# Designing a minibinder for a ToxN/AbiQ family toxin

The target is a type III toxin-antitoxin system toxin of the ToxN/AbiQ family, from Clostridia.

Target sequence: MESKKIYELHYLSESFYIKYNPTEYTEIEHKLQRPYIVLLIEIDNNTFALPLRTNVKHSNCYKFQYSSRPTDSITGIDFSKAVIVNEQEYIGEPAEIDNKEYVELNDRISFIVSKFRTYLKGYYTYVSGKANEYQAKKYQYTTLKYFHKELGI

Starting binder: NSAAENPKILEWLAWIVRRMFERSGSAERTWERLEKLLEENGFSAEIIEFARRELEELDAERQ

This is the structural model for those sequences.
């Protein structure tokens, strides 16, 4: 059995951004040149894509420790801006990122996926009405609200 | 005024039109796909007309 790759780096396609346009989906990032980590392992029967962002100020992310980027820009994987890309046509061209970030990503991908699974589980608690006020603020502007059909919630 | 969204949508759409045109190399193929995507996703006739004009301008520049 061949070892399966855990992720690929892609931009998202024009079809994705037309479907998830900035008028209706304001919390989704709409820079066409933004790299996404497309998870090749399905989570809750969905293909998730997680954006890389600079200047991530909140804690719902994985922040890179090693980067060749300017030090005044904090690069991270923003779980709060996750999207579901279940149609192949939503996945665009391959993307490239900073070499040090790429090495760290490959070393830590299982940990990153684990942190994302925790974020997602907390969102289900929030939607169920069981989240306290502190937890509810974590999800106030999450993109996951746009994918309830795909999530079955 | 809450309407900051309109300039953002036009800038974003112009970028999409350019990317689709560059990928296909054909204004006719681009418009077939773009018009369908915009209609299926509920964009107004004004926005669709903007996209058409952007594509025509890009095609003319390439000629």
């Amino acid at each position: 059995m061949e070892s399966k790759k855990i992720y690929e780096l892609h931009y998202l396609s024009e079809s994705f951004y037309i479907k998830y346009n900035p008028t209706e989906y304001t919390e989704i990032e709409h820079k066409l040149q933004r790299p996404y980590i497309v998870l090749l392992i399905e989570i809750d029967n969905n293909t998730f894509a997680l954006p890389l962002r600079t200047n991530v100020k909140h804690s719902n992310c994985y922040k890179f420790q090693y980067s060749s980027r300017p030090t005044d820009s904090i690069t991270g994987i923003d779980f709060s801006k996750a999207v579901i890309v279940n149609e192949q046509e939503y996945i665009g061209e391959p993307a490239e990122i900073d070499n040090k970030e790429y090495v760290e990503l490959n070393d830590r991908i299982s940990f990153i996926v684990s942190k994302f699974r925790t974020y997602l589980k907390g969102y289900y608690t929030y939607v169920s009405g069981k989240a306290n006020e502190y937890q509810a603020k974590k999800y106030q502007y999450t993109t996951l609200k746009y994918f309830h059909k795909e999530l079955g919630i | 005024n809450s309407a900051a969204e309109n300039p953002k949508i036009l800038e974003w759409l112009a970028w999409i039109v350019r990317r689709m045109f560059e990928r296909s190399g054909s204004a006719e193929r681009t418009w077939e796909r773009l018009e369908k995507l915009l209609e299926e996703n509920g964009f107004s006739a004004e926005i669709i007309e903007f996209a058409r004009r952007e594509l025509e301008e890009l095609d003319a520049e390439r000629q």

All structures and outcomes here are computed predictions, not laboratory measurements.

## Round 1: R33Y, K36R, F43Y

How do these binder replacements compare with the start?

Prediction: The variant is predicted to bind better and becomes the reference, the design that later replacements build on. In helix 2, Y33 trades arginine's salt bridge to target E89 for a hydrogen bond and loses the bond to target S15; R36 has no steady partner. Loop residue 43 shifts from target N21 to I18, where its new hydroxyl can bond to the backbone. No single replacement can be credited.

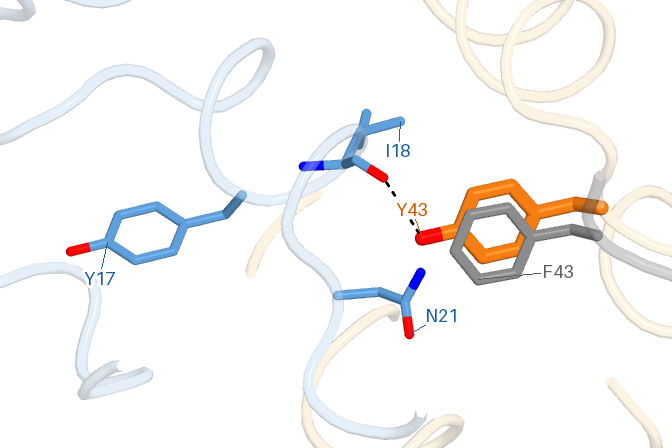
F43Y near target Y17, I18 and N21, with the old side chain gray, the new one orange and target residues blue. Throughout, dashed lines are the polar contacts of just the one model drawn; the description keeps to bonds found in a majority of the models.

## Round 2: N1V, I16K, L37Y

What follows from changing the binder's N-terminus and both helices?

Prediction: The modelled interaction gets much weaker, with no reliable placement of the binder. In the reference, N1 only grazes the target, while I16 and L37 both rest against target I18. Charge and extra bulk may suit this hydrophobic patch poorly.

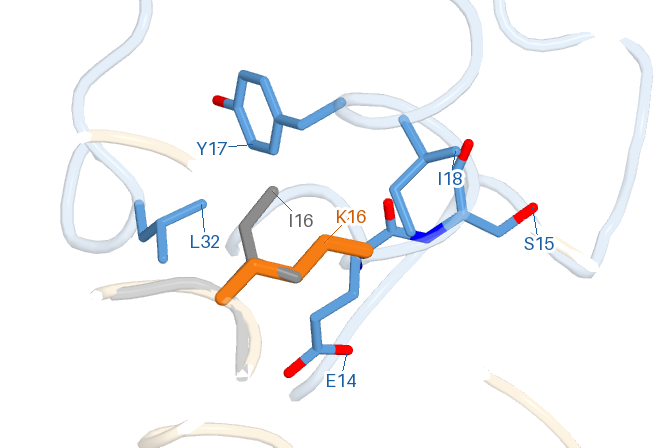
I16K laid onto the reference pose, near target E14, I18 and L32.

## Round 3: N1Q, I16L, R23N

How do three polar or aliphatic substitutes fare?

Prediction: This variant is predicted to bind worse. L16 keeps target E14 and I18 but loses L32, and the short, neutral N23 gives up the salt bridge to E14. Q1 stays peripheral, and a new contact between binder N6 and target T23 evidently does not compensate.

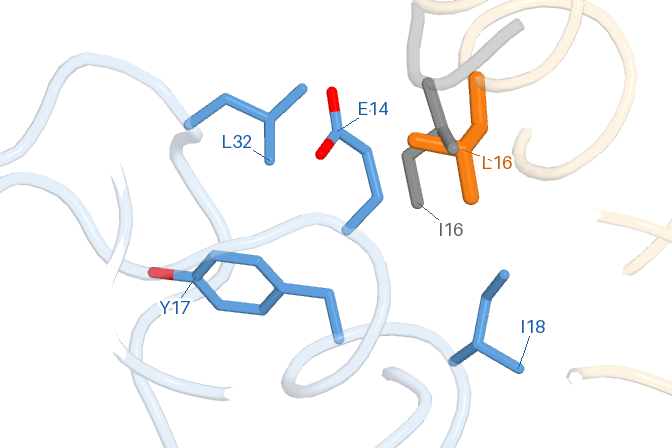
I16L near target E14, I18 and L32.

## Round 4: R19S, L37F

What does a smaller residue in helix 1 do alongside a larger one in helix 2?

Prediction: The pair is computed to be highly unfavorable. S19 offers target E14 only a hydrogen bond where arginine supplied packing and a salt bridge. F37 still meets target S15 and I18, but binder Y33 loses its bond to target E89.

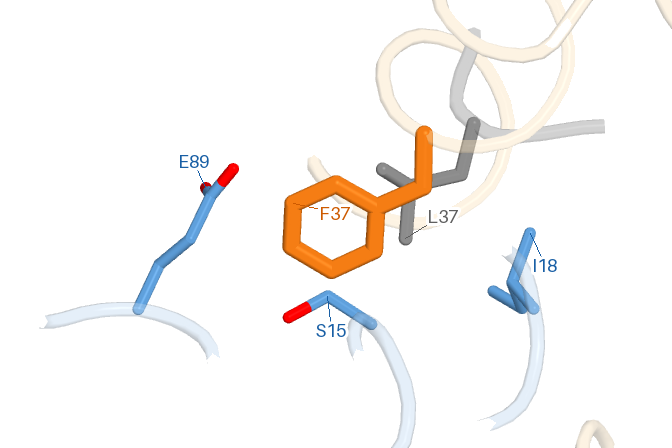
L37F near target S15, I18 and E89.

## Round 5: R19L, Y43F

What happens when two side chains become less polar?

Prediction: Predicted binding is far worse, and the binder's position becomes uncertain. Leucine cannot form R19's salt bridge to target E14, and phenylalanine lacks Y43's hydroxyl for the target I18 backbone. Either loss could matter.

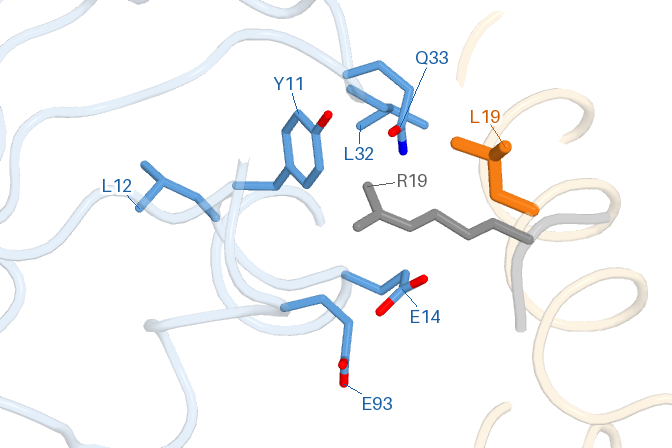
R19L near target L12, E14 and L32.

## Round 6: W15Y, Y33L, Y43K

How does replacing three aromatic residues turn out?

Prediction: The modelled interaction becomes much weaker. Y15 sits more firmly against target L32, and binder W12 gains contacts, but binder I16 trades L32 for target Y17. L33 cannot hydrogen-bond to target E89, and K43 only brushes target I18 and N21. Losing both tyrosine anchors plausibly outweighs the gains.

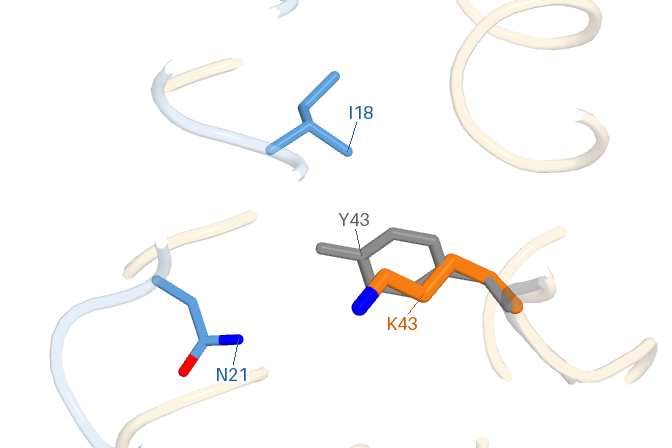
Y43K near target I18 and N21, with the old binder laid onto the new pose.

## Round 7: N1T, L38Y

What comes of an N-terminal threonine and another tyrosine in helix 2?

Prediction: The combination is computed to be very unfavorable, yielding no dependable pose. N1 has only slight contact in the reference, whereas L38 leans on target I18. Crowding by tyrosine is therefore the likelier explanation.

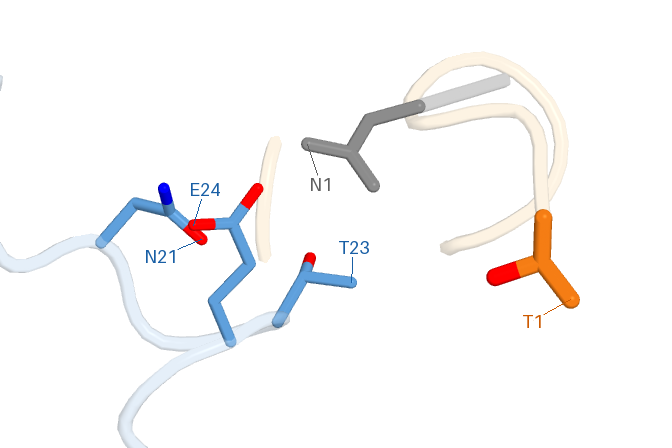
N1T laid onto the reference pose, near target N21, T23 and E24.

## Round 8: I16E, N41L

What if helix 1 gains an acid and helix 2 a leucine?

Prediction: The design is predicted to bind far worse and has no trustworthy pose. E16 would put negative charge beside target E14 and the hydrophobic I18 and L32. L41 also removes a polar group next to target I18 and K19.

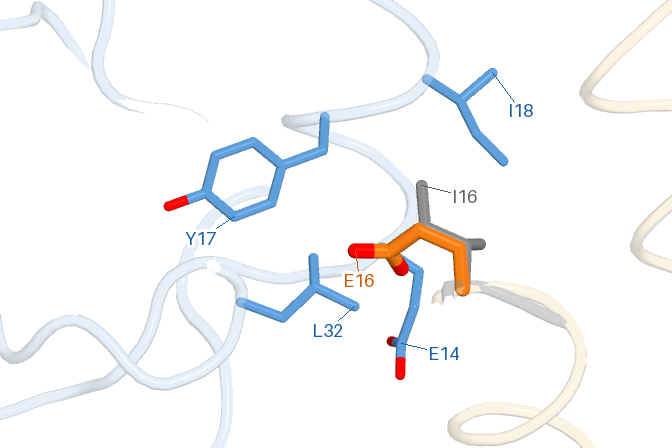
I16E laid onto the reference pose, near target E14, I18 and L32.

## Round 9: I16M, L38F, Y43L

How do three hydrophobic replacements compare with the reference?

Prediction: The modelled interaction weakens sharply, leaving the binding mode unresolved. All three original residues touch target I18, and L43 cannot hydrogen-bond as tyrosine does. This patch seems to require particular shapes as well as hydrophobicity.

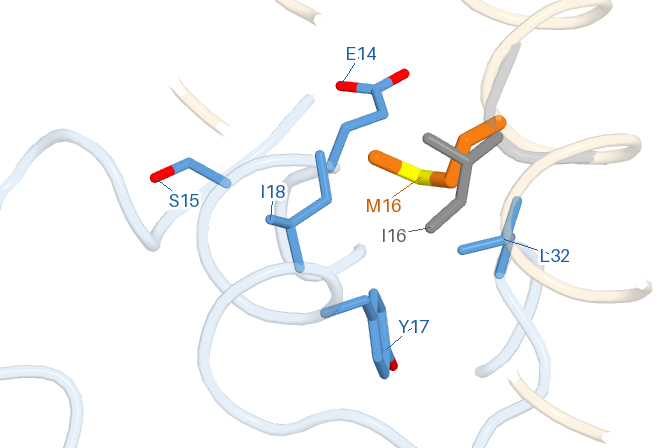
I16M laid onto the reference pose, near target E14, I18 and L32.

## Round 10: R19K, R23E

What is the effect of replacing two arginines in helix 1?

Prediction: The pair is computed to be unfavorable. Both salt bridges to target E14 disappear: K19 lies against target L32 instead, and E23 brings a like charge close to E14, probably repelling it.

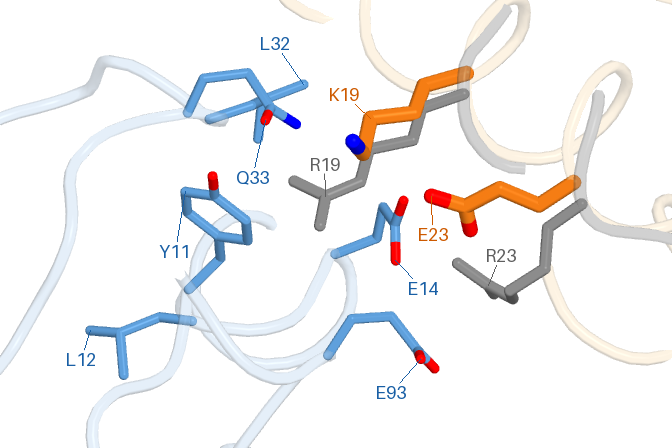
R19K and R23E near target E14, L32 and E93.

## Round 11: I9F, R23K

How does helix 1 respond to a phenylalanine and a lysine?

Prediction: The modelled interaction gets stronger, and both replacements enter the reference. I9 hardly reaches target P22 and T23, whereas the larger F9 rests on target N21. K23 keeps the salt bridge to target E14 and adds packing. Binder Y43 also gains a hydrogen bond to N21, and Y33 settles against target E89.

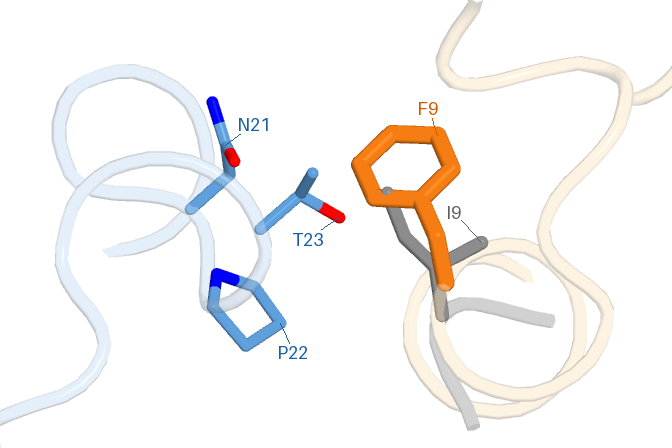
I9F near target N21, P22 and T23.

## Round 12: W12F, K23R, E32A

What do a smaller ring, a restored arginine and an alanine do together?

Prediction: The variant is predicted to bind worse. F12 keeps target Y17, P22 and H30 but loses N21. R23 forms salt bridges to target E14 and E93, though without lysine's packing on E14. Binder position 32 has no steady contact either way. These contacts do not clearly explain the decline.

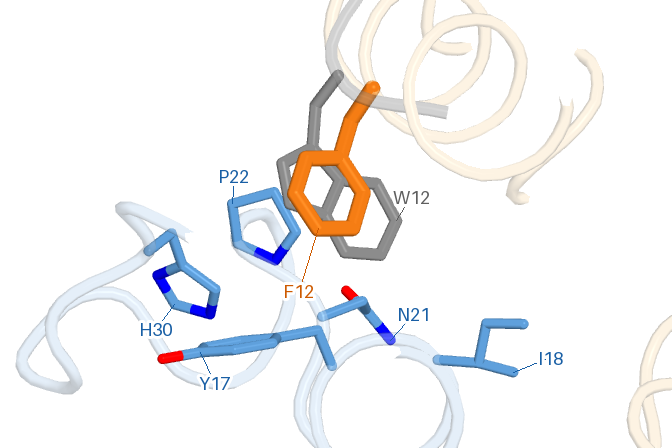
W12F near target Y17, N21, P22 and H30.

## Round 13: W12V, N41W

What if tryptophan leaves helix 1 and appears in helix 2?

Prediction: This is computed to be strongly unfavorable. V12 retains only target P22, losing Y17, N21 and H30, so valine seems too small here. W41 touches target K19 just as asparagine does. Despite some new contacts elsewhere, binder Y33 loses target E89 and R19 loses target L32.

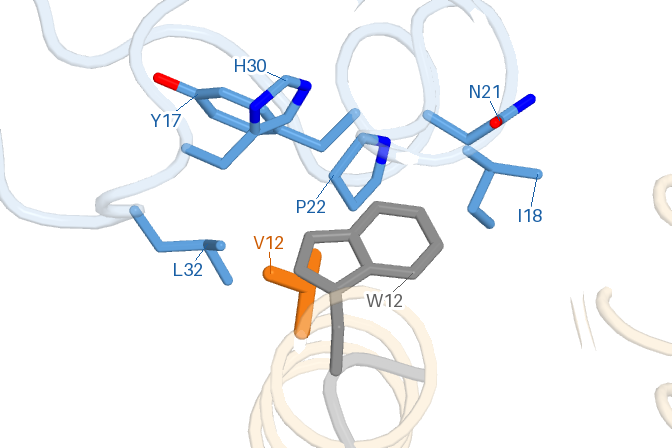
W12V near target Y17, N21, P22 and H30.

## Round 14: F9H, R19Q

How do histidine and glutamine fare in helix 1?

Prediction: Predicted binding becomes far worse. Yet H9 adds target P22 and a hydrogen bond to T23, and Q19 touches target L32 as R19 does in this reference. Binder Y43 loses its bond to target N21. The contacts hardly explain so large a drop; removing positive charge near target E14 may contribute.

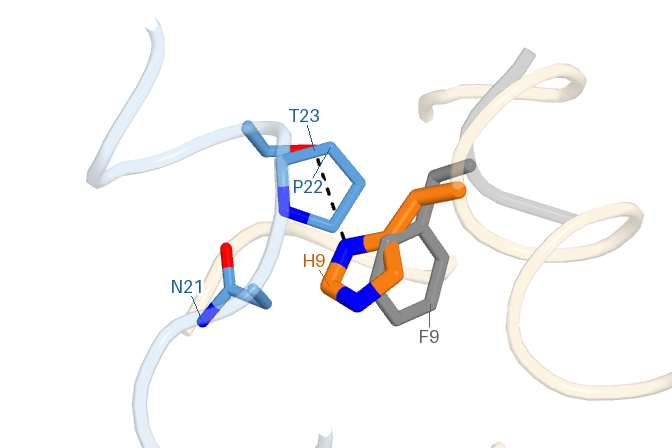
F9H near target N21, P22 and T23.

## Round 15: W12F, M20A

What follows from shrinking two side chains in helix 1?

Prediction: This design is predicted to bind far better and becomes the reference. F12 trades target N21 for L32, while A20 keeps touching target E14 and adds a backbone hydrogen bond to it. Binder I16 gains target Y17, R19 bonds to the target L12 backbone, and Y33 moves from target E89 to E14. Smaller side chains may let the helix sit closer. W12F also features in round 12, so its effect may depend on its partners.

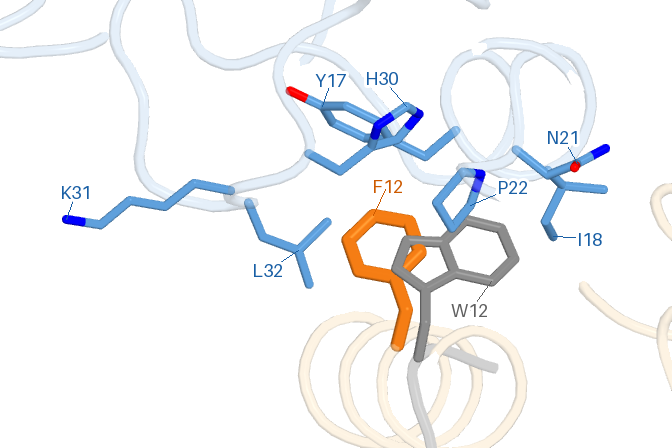
W12F near target Y17, P22, H30 and L32.

## Round 16: N6D, Y33F, L34N

What results from one loop replacement and two in helix 2?

Prediction: The modelled interaction is much weaker, with no credible pose. F33 lacks the hydroxyl that bonds to target E14, and D6 may disturb the hydrogen bond to target T23. L34 only skims the target, but asparagine there could destabilize the binder's fold.

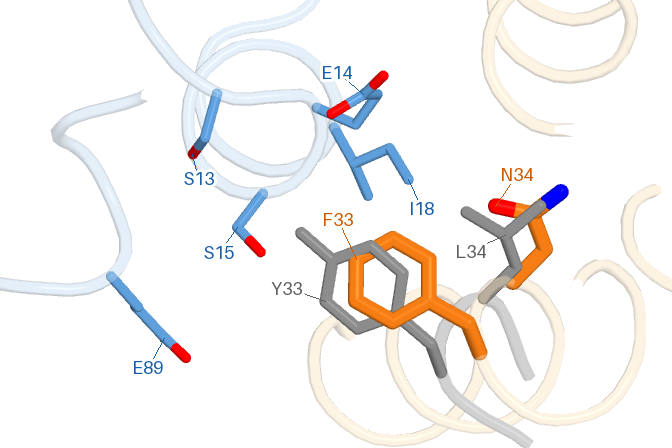
Y33F and L34N near target E14, S15 and I18.

## Round 17: L37I, S44P

How do a leucine isomer and a loop proline compare?

Prediction: Predicted binding is essentially unchanged, so the reference stands. I37 keeps target E14, S15 and I18, and position 44 has no steady partner. Binder Y33 gains a bond to the target S15 backbone, perhaps offset by binder E40 approaching the like-charged target E89.

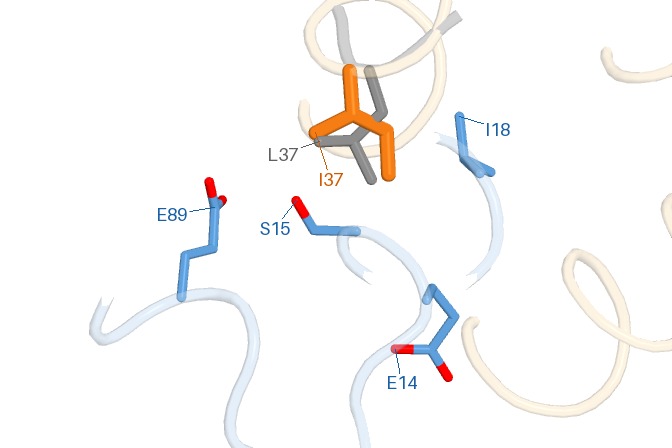
L37I near target E14, S15 and I18.

## What the predictions favor

The best design comes from round 15 and carries I9F, W12F, M20A, R23K, R33Y, K36R and F43Y. It is predicted to bind far better than the start, with a confidently modelled interface.

Final binder: NSAAENPKFLEFLAWIVRRAFEKSGSAERTWEYLERLLEENGYSAEIIEFARRELEELDAERQ

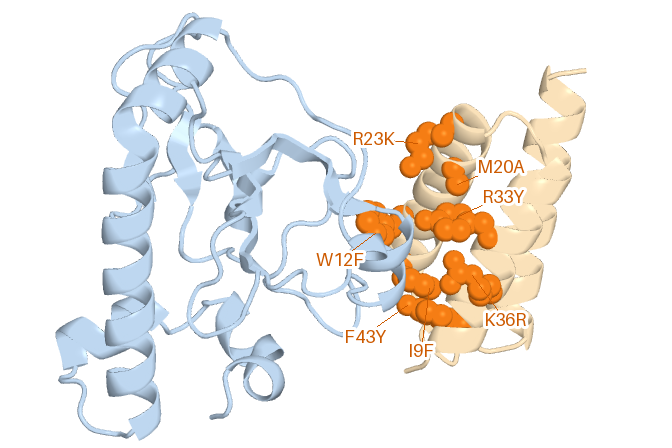
The final complex, with the target pale blue, the binder pale orange and side chains that differ from the start as orange spheres.

Because replacements come in groups, preferences at single positions are inferences. Around target E14, the predictions favor positive charge from binder R19 and K23, a small A20 and the hydroxyl of Y33. Binder R36 supplies a salt bridge to target E89.

Around target I18, they favor aliphatic side chains: I16, L38, and leucine or isoleucine at 37. Binder N41 lies against target I18 and K19, while Y43 hydrogen-bonds to the I18 backbone and to N21. The target surface formed by Y17, N21, P22, H30 and L32 suits the aromatic rings of binder F9 and F12, with N6 bonding to nearby target T23.

The predictions argue against charge at binder position 16, acids near target E14, aromatic bulk at 37 or 38, a side chain as small as valine at 12, and giving up R19 or the tyrosines at 33 and 43.